Interviewer: The target is YahA: MSKEIAVEILNQLGGNKFITMTGAKNFVWLENGGLIFKLPSNFACNGINLVKIELDPSDTYNVEFFKSRGTSLKSIASYTMIYCDQLQDIFTETTGLYTYL

The starting antibody Fv, numbered sequentially along each chain, is: VH: QVQLVQSGAEVKKPGASVKVSCKASGYTFTVNNVHWVRQAPGQGLEWMGRIIYRKGTAKYAPRLQDRVTMTRDTSTSTVYMELSSLRSEDTAVYYCAREIIMPGNRIEYWGQGTTVTVSS VL: DVVMTQSPLSLPVTLGQPASISCKSSQSLLRRNGHIYVNWFQQRPGQSPRRLIYELSKRASGVPDRFSGSGSGTDFTLKISRVEAEDVGVYYCMQESKGLATFGQGTRLEIK

The predicted pose of the binder on its target:
């Protein structure tokens, strides 16, 4: 179930603690399995304010970080073959935002 | 320059355990995976498992999951692979490989290998 | 369990000539995102393995451009456009799926 996959991705990121620590908002689930969300202006490094995480249902994640401004979308960093227990590490390394205390 | 140095050769009896270390020296990246691959004499490569260095979580090949444990010590940049209930078919060279994860790229370093001989 | 089957198992090649190694998977490795996580490794005599190709066709850092990877769903190929003396060794394909990896049985490349 596509929504269930997105909820699992959020749990792997840290669930409510992730939201509290990062200000993540505007969550959208992807029909083929994945999660998109926004970050507050000026929180993350390099102007990152949009994150897309896609699951291959048998495998790993593709994780992409964007700077979104108006109708403009610029890819800042892209990762393939990320294991679920590496999602937090990749997020923190790329955004500079901690996902827990 | 990153260098992986593995612990020395081991000779073991059937039923014993072996613990092989793999230490990185030089610059060490924070986001990396460590894989263990073994090679029996005259045979091909067999993937044993991998450990997520930062989290310490591991995933093992199904054939070995009941006998293999992978751990790490971040203070010494060292990863360990322990194989229990040894049998003669576990005689092999054991390699560690550290995979550094970067945006759009992955860099991989291999240890020199550790020979483990299991004989009665 | 995904089985990777290589052919040929032994490949004698004349220096300077092309070489091609085949690898077949027991099931499709094409992912929903369009990626194929097939790798090729080289093991020179007496040395540790070295990754040549990742994600089907991407060359690892420091790998000469005479090495190329290609394939689809279940059929994968490593090509060496012009074999050099230092290319002697055993070549392995490897797939990655579900957090697991499996190697092919290897292809020994020799200069005849």
């Amino acid at each position: 179930m596509s929504k269930e996959i997105a909820v699992e991705i959020l749990n792997q990121l840290g669930g409510n603690k992730f939201i509290t620590m990062t200000g993540a908002k505007n969550f959208v689930w992807l029909e083929n399995g994945g999660l998109i969300f926004k970050l507050p202006s000026n929180f993350a490094c390099n102007g990152i304010n949009l994150v897309k995480i896609e699951l291959d249902p048998s495998d790993t994640y593709n994780v992409e970080f964007f700077k979104s401004r108006g109708t403009s979308l610029k890819s800042i960093a892209s990762y393939t073959m990320i294991y679920c227990d590496q999602l937090q590490d990749i997020f923190t390394e790329t955004t500079g935002l901690y996902t827990y205390l | 320059q990153v260098q992986l140095v593995q612990s020395g050769a081991e000779v073991k009896k059937p039923g014993a355990s072996v613990k092989v270390s793999c230490k990185a020296s030089g610059y060490t990246f924070t986001v990396n995976n460590v894989h263990w691959v073994r090679q029996a004499p005259g045979q091909g490569l067999e993937w044993m498992g991998r450990i997520i260095y930062r989290k310490g979580t591991a995933k093992y090949a199904p054939r070995l999951q009941d006998r293999v444990t992978m751990t790490r010590d971040t203070s010494t940049s060292t990863v360990y692979m322990e194989l229990s209930s040894l049998r003669s078919e576990d005689t092999a060279v054991y390699y560690c490989a550290r995979e550094i994860i970067m945006p759009g790229n992955r860099i991989e370093y291999w240890g020199q290998g550790t020979t483990v001989t299991v004989s009665s | 369990d995904v089985v990777m089957t290589q052919s040929p198992l032994s490949l004698p090649v004349t220096l300077g000539q092309p070489a091609s190694i085949s690898c077949k998977s027991s099931q499709s490795l094409l992912r929903r995102n369009g990626h194929i996580y097939v790798n090729w490794f080289q093991q020179r005599p007496g040395q540790s393995p070295r990754r040549l190709i990742y994600e089907l066709s991407k060359r690892a850092s420091g790998v000469p451009d005479r090495f190329s990877g290609s394939g689809s769903g279940t059929d994968f190929t490593l090509k060496i456009s012009r074999v050099e003396a230092e290319d002697v060794g055993v070549y392995y394909c490897m797939q990655e799926s579900k957090g697991l990896a499996t190697f092919g049985q290897g292809t020994r490349l020799e200069i005849k």

Designer: All structures and binding changes here are computed predictions, not measurements.

Interviewer: Does H:P103M, in the heavy chain's CDR-H3, improve, impair or maintain binding?

Designer: It likely impairs binding severely. H:Pro103 rests against target Ala77 and Tyr79, while the methionine cannot be placed reliably. Proline's rigid ring may hold the loop in a shape that suits this strand of the target.

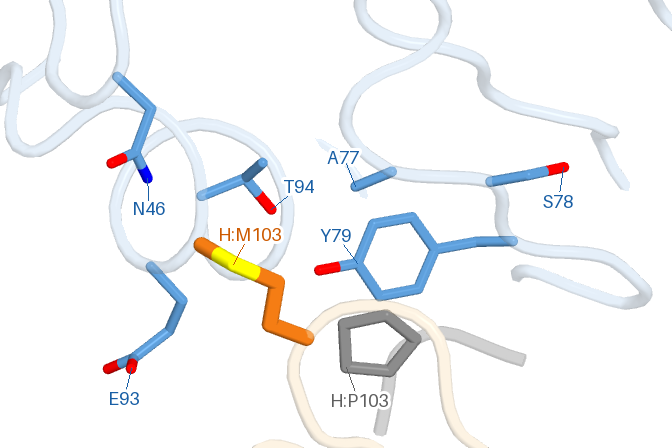
H:P103M near target Ala77 and Tyr79, with the old side chain gray, the new one orange and target residues blue. The close-ups each come from a single predicted structure, whose polar contacts are dashed; the discussion ignores those that don't recur across predictions.

Interviewer: What happens to binding with H:R106M?

Designer: It is predicted to deteriorate. H:Arg106, also in CDR-H3, hydrogen-bonds to the backbone of target Thr80 and Met81. The methionine's position is uncertain, but its side chain cannot donate such bonds, which may explain the loss.

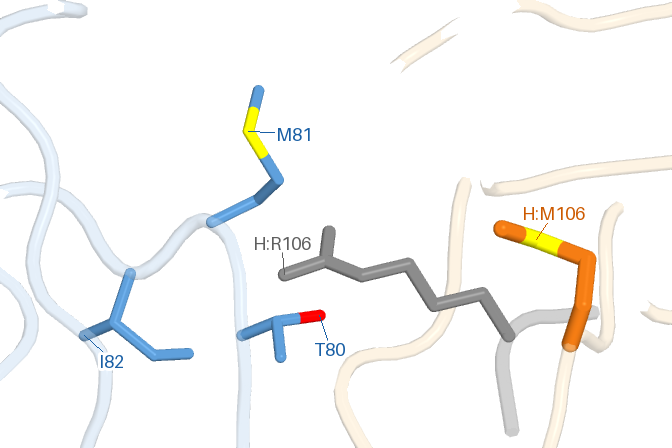
H:R106M beside target Thr80, Met81 and Ile82.

Interviewer: Does H:G104F leave the target bound more firmly?

Designer: Yes, more firmly in the prediction. The CDR-H3 backbone keeps its hydrogen bond to the backbone of target Ser78, and the new ring lies along target Ser75, Ile76, Ala77 and Ser78. It probably covers strand surface that glycine leaves bare. This mutant becomes the working design.

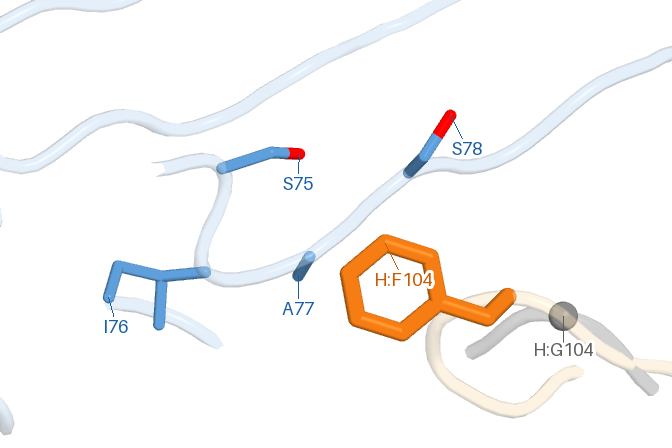
H:G104F beside target Ser75 through Ser78.

Interviewer: How would you estimate the effect of H:K55Y/H:R106T?

Designer: I expect greatly impaired binding. In the working design, H:Lys55 of CDR-H2 touches target Asp85 and forms a salt bridge with target Asp89, while H:Arg106 bonds to the target backbone. Neither replacement has a dependable modelled position. Both remove a positive charge, but their effects cannot be separated.

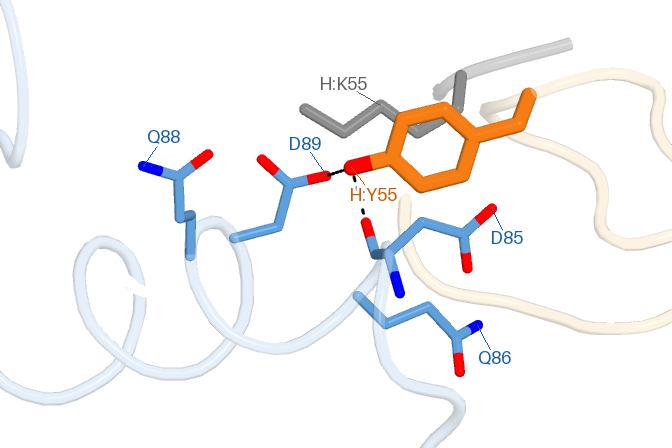
H:K55Y near target Asp85, Gln88 and Asp89.

Interviewer: What happens when the binder carries H:I101Q?

Designer: Predicted binding deteriorates. H:Ile101 in CDR-H3 sits against target Tyr79 and Ile82, and glutamine keeps only the latter contact. H:Arg106 also loses its bonds to the target backbone, and H:Val31 its contact with target Glu93. A polar amide seems a poor match for this hydrophobic patch.

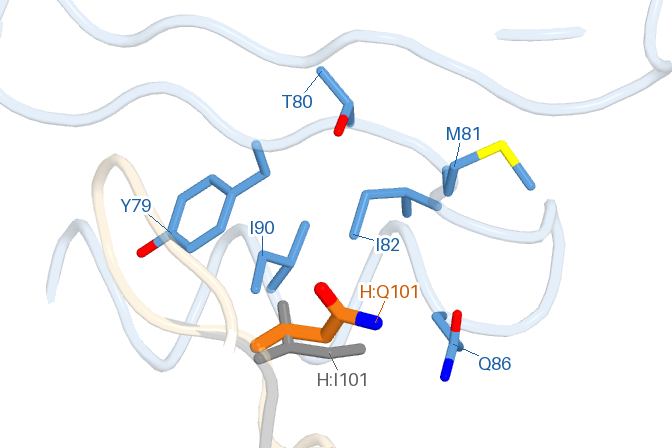
H:I101Q near target Tyr79 and Ile82.

Interviewer: Is the target held more firmly with L:R31K, in the light chain's CDR-L1?

Designer: No, about as firmly, by the computation. L:Arg31 forms a salt bridge with target Asp56 and touches target Ser58, whereas lysine leans on target Pro57. L:Tyr37 picks up target Ser58, and H:Val31 loses target Glu93. The salt bridge appears dispensable, but the edit is not kept.

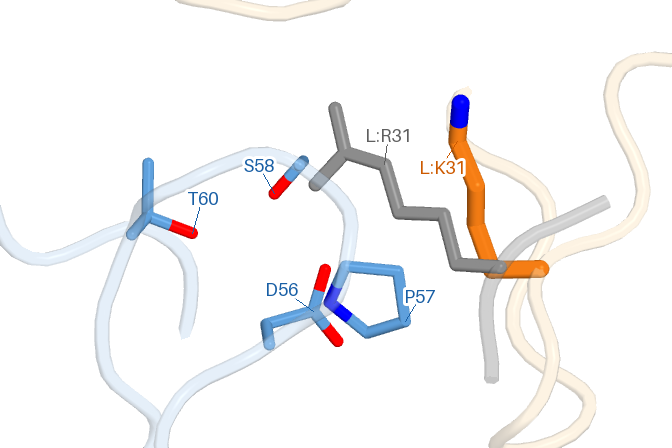
L:R31K near target Asp56, Pro57 and Ser58.

Interviewer: Would H:F104S improve, impair or maintain binding?

Designer: It is expected to impair it. Serine preserves the backbone bond with target Ser78 but gives up the ring's packing along the strand. Elsewhere, H:Lys55 gains a hydrogen bond to target Gln88, and H:Thr30 loses one to target Glu93. This supports the idea that the ring itself contributes.

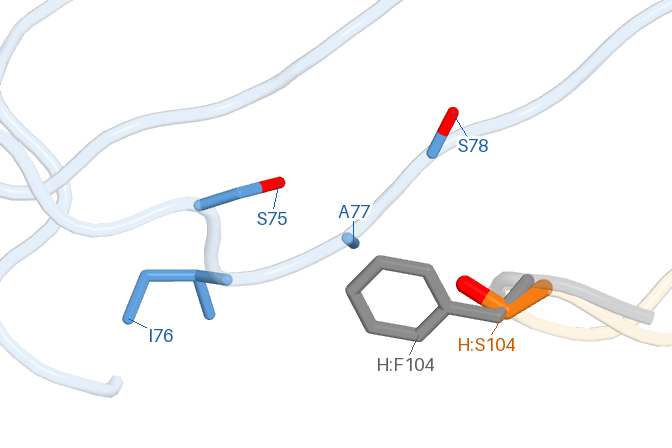
H:F104S beside target Ser75 through Ser78.

Interviewer: How does binding respond to H:N33Y?

Designer: It deteriorates sharply in the prediction. H:Asn33 in CDR-H1 hydrogen-bonds to Gln86 on a target helix. No trustworthy arrangement emerges for tyrosine, so I can only infer that the site suits a small polar group better than a bulky ring.

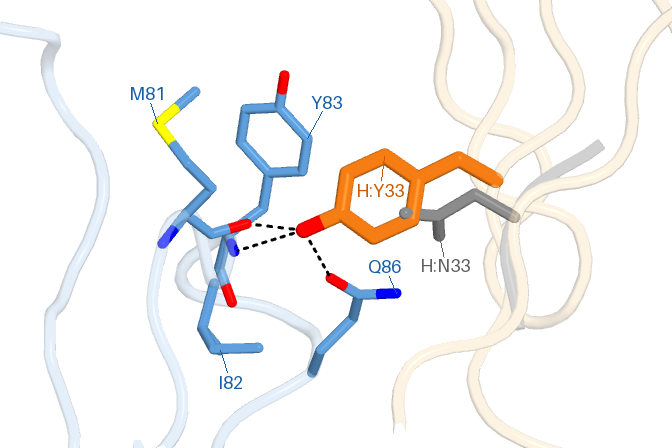
H:N33Y near target Tyr83 and Gln86.

Interviewer: I'm curious whether H:F104L holds the target more firmly than the working design does.

Designer: No, far less firmly, as modelled. Leucine keeps the backbone bond and packing at target Ser78 but misses target Ser75 through Ala77. L:Glu55 also stops packing against target Thr80, though contacts appear with target Gln88, Pro57 and Ser58. Hydrophobicity alone seems insufficient here. The contacts do not explain why leucine fares worse than serine.

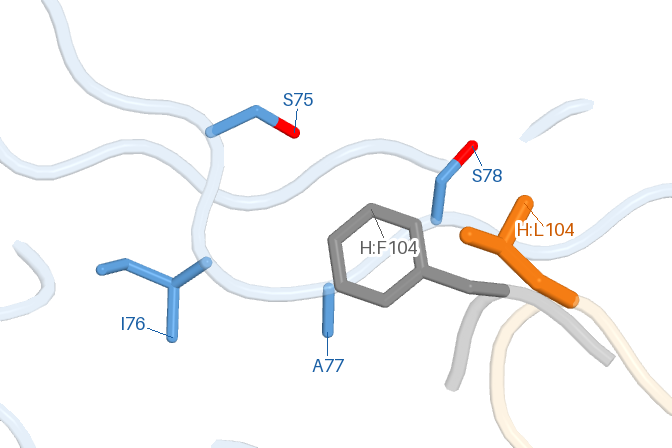
H:F104L beside target Ser75 through Ser78.

Interviewer: What is your estimate for H:T30R?

Designer: It likely improves binding, by the computation. H:Thr30 in CDR-H1 hydrogen-bonds to Glu93 on the target helix. Arginine lies against that glutamate and forms a salt bridge, while H:Val31 trades packing there for a hydrogen bond from its backbone. A long, positive side chain plausibly suits this acidic spot. The edit joins the working design.

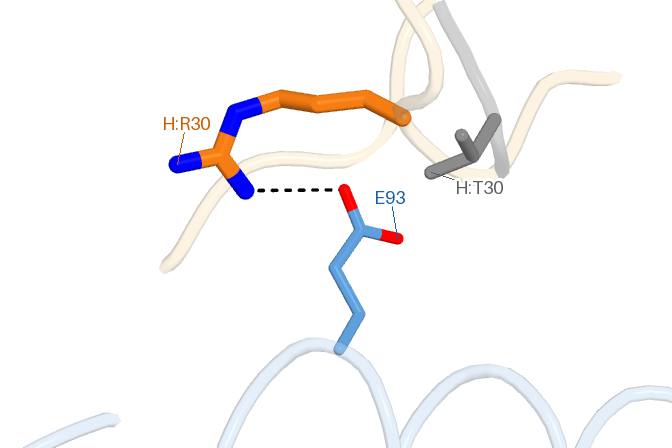
H:T30R beside target Glu93.

Interviewer: What happens with H:F29H/L:S97N?

Designer: Predicted binding improves. Position H:29 in CDR-H1 only grazes target Glu93, before and after. In CDR-L3, L:Ser97 has no lasting target contact, and asparagine merely brushes target Pro57 and Ser58. Such faint contacts do not explain the gain, and neither edit can be credited alone. Both are carried forward.

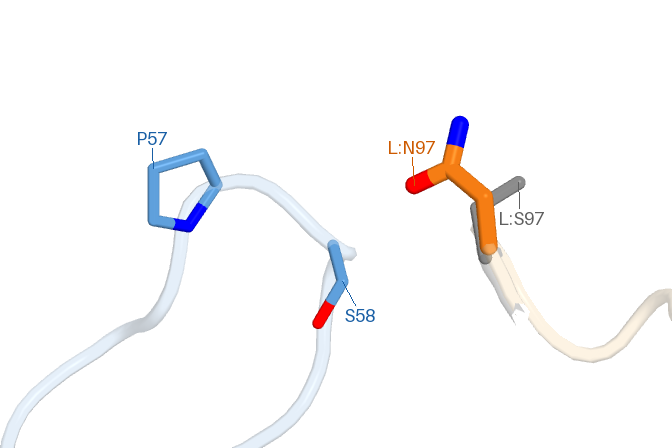
L:S97N near target Pro57 and Ser58.

Interviewer: Does H:R106L give a firmer hold?

Designer: No, a much weaker one is predicted. Arginine's bonds to the backbone of target Thr80 and Met81 vanish, and leucine finds no consistent partner. H:Ile101 also shifts from target Ile82 to Ile90. As with methionine, a nonpolar side chain apparently cannot replace a long hydrogen-bond donor.

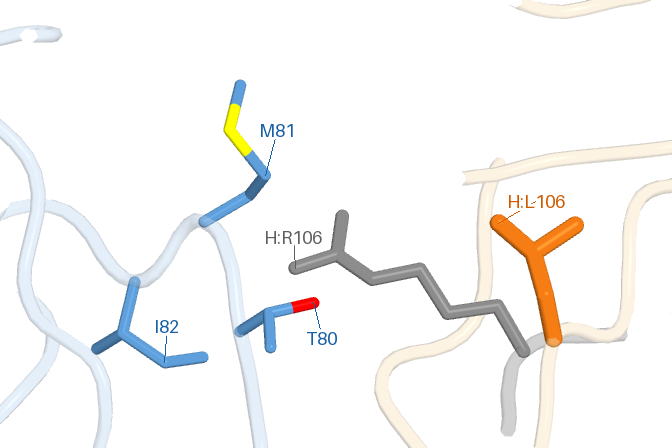
H:R106L beside target Thr80, Met81 and Ile82.

Interviewer: Does L:R31H improve, impair or maintain binding?

Designer: It is expected to maintain it. In the current working design, L:Arg31 simply rests on target Pro57. Histidine touches both target Pro57 and Ser58, and L:Asn33 also reaches that proline. The extra contact brings no clear benefit, so arginine stays.

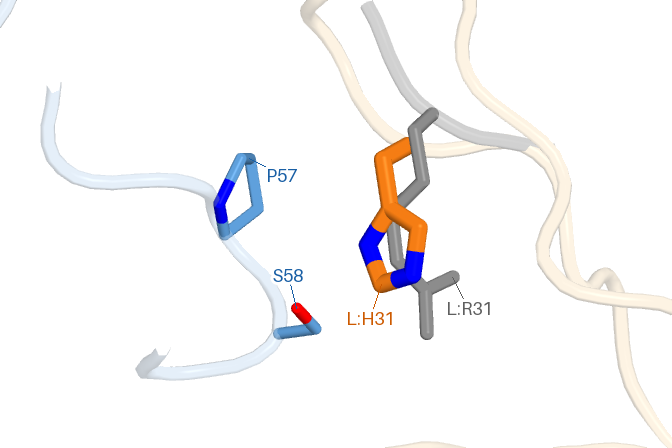
L:R31H near target Pro57 and Ser58.

Interviewer: What becomes of binding with H:K55R/L:R31N?

Designer: It improves in the prediction. H:Arg55 keeps lysine's salt bridge to target Asp89 and replaces packing against target Asp85 with a hydrogen bond to its backbone. L:Asn31 stays against target Pro57, while L:Tyr37 loses its hydrogen bond and packing with target Asp56. Arginine's broad, branched tip may help by spanning neighbouring acceptors, but neither edit is tested alone. Both enter the working design.

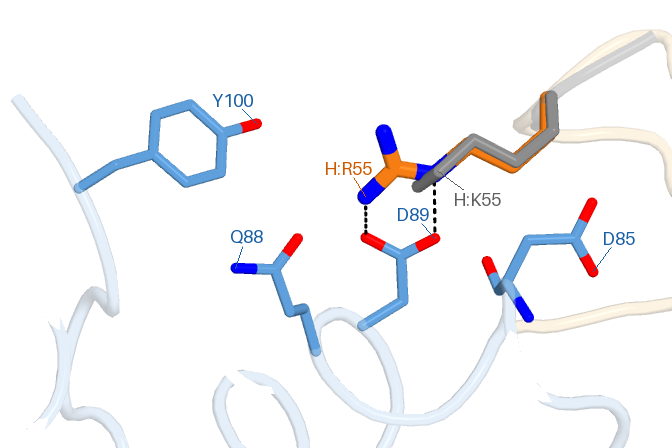
H:K55R near target Asp85 and Asp89.

Interviewer: Is the target bound more firmly with H:N33F/L:N31S?

Designer: No, far less firmly, as computed. H:Phe33 loses the hydrogen bond to target Gln86 and scarcely meets that residue, while L:Ser31 keeps the contact with target Pro57. Given the tyrosine mutant at H:33, I suspect the ring, though the pairing leaves that unproven.

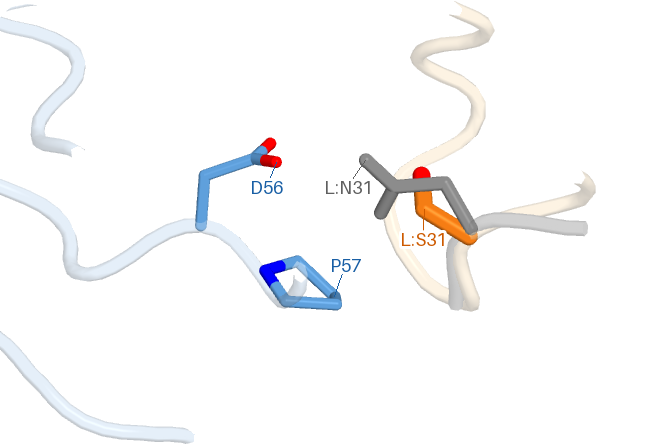
L:N31S near target Asp56 and Pro57.

Interviewer: How do you estimate H:R50Y/L:H35E affects binding?

Designer: I expect it to impair binding. In CDR-H2, tyrosine lies against target Tyr83 as H:Arg50 does. In CDR-L1, glutamate gives up L:His35's contact with target Thr80 and skims target Asp56, where like charges may repel. L:Asn33 and L:Tyr37 gain hydrogen bonds to that aspartate, apparently without compensating. Either edit could be responsible, and neither is kept.

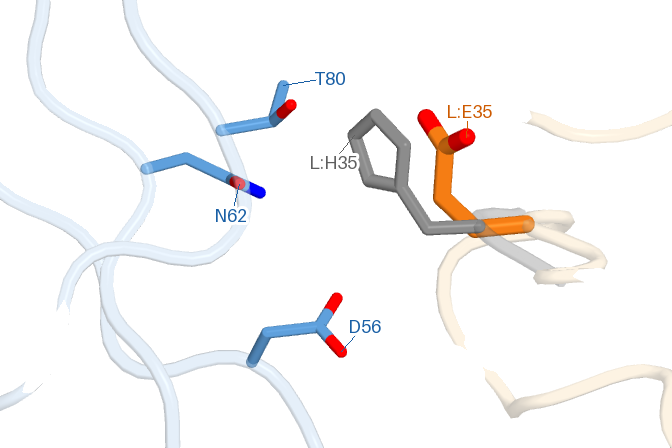
L:H35E near target Asp56, Asn62 and Thr80.

Interviewer: Which design ranks highest overall?

Designer: The one carrying H:F29H/H:T30R/H:K55R/H:G104F/L:R31N/L:S97N, which is predicted to bind far better than the start, with a confidently modelled interface.

Its sequence is: VH: QVQLVQSGAEVKKPGASVKVSCKASGYTHRVNNVHWVRQAPGQGLEWMGRIIYRRGTAKYAPRLQDRVTMTRDTSTSTVYMELSSLRSEDTAVYYCAREIIMPFNRIEYWGQGTTVTVSS VL: DVVMTQSPLSLPVTLGQPASISCKSSQSLLNRNGHIYVNWFQQRPGQSPRRLIYELSKRASGVPDRFSGSGSGTDFTLKISRVEAEDVGVYYCMQENKGLATFGQGTRLEIK

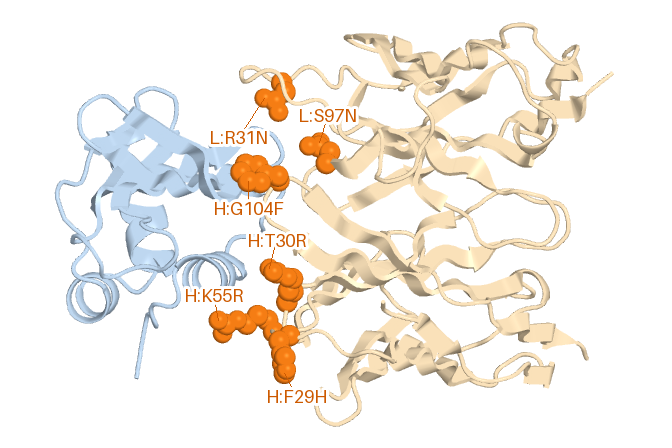
The final complex, with the target pale blue, the binder pale orange and side chains that differ from the start as orange spheres.

Interviewer: What does this target want from a binder?

Designer: Along target residues 76 to 82, the predictions favor an aromatic ring at H:104, proline at H:103, hydrophobic isoleucine at H:101, and arginine at H:106 to bond with the backbone. Around the acidic target Asp85, Asp89 and Glu93, they favor long, positive side chains at H:30, H:54 and H:55. In the final model, H:Arg30 packs against target Glu93 while H:Arg54 supplies the salt bridge to it. Target Gln86 is best served by the small amide of H:Asn33.

The light chain meets target Thr80 and Met81 through L:His35, L:Tyr37, L:Glu55 and L:Glu96, and target Pro57 through Asp59 through L:Lys98, though none of these is varied alone. L:31 tolerates several side chains.

The predictions argue against rings at H:33, serine or leucine at H:104, methionine at H:103, glutamine at H:101, and giving up H:Arg106.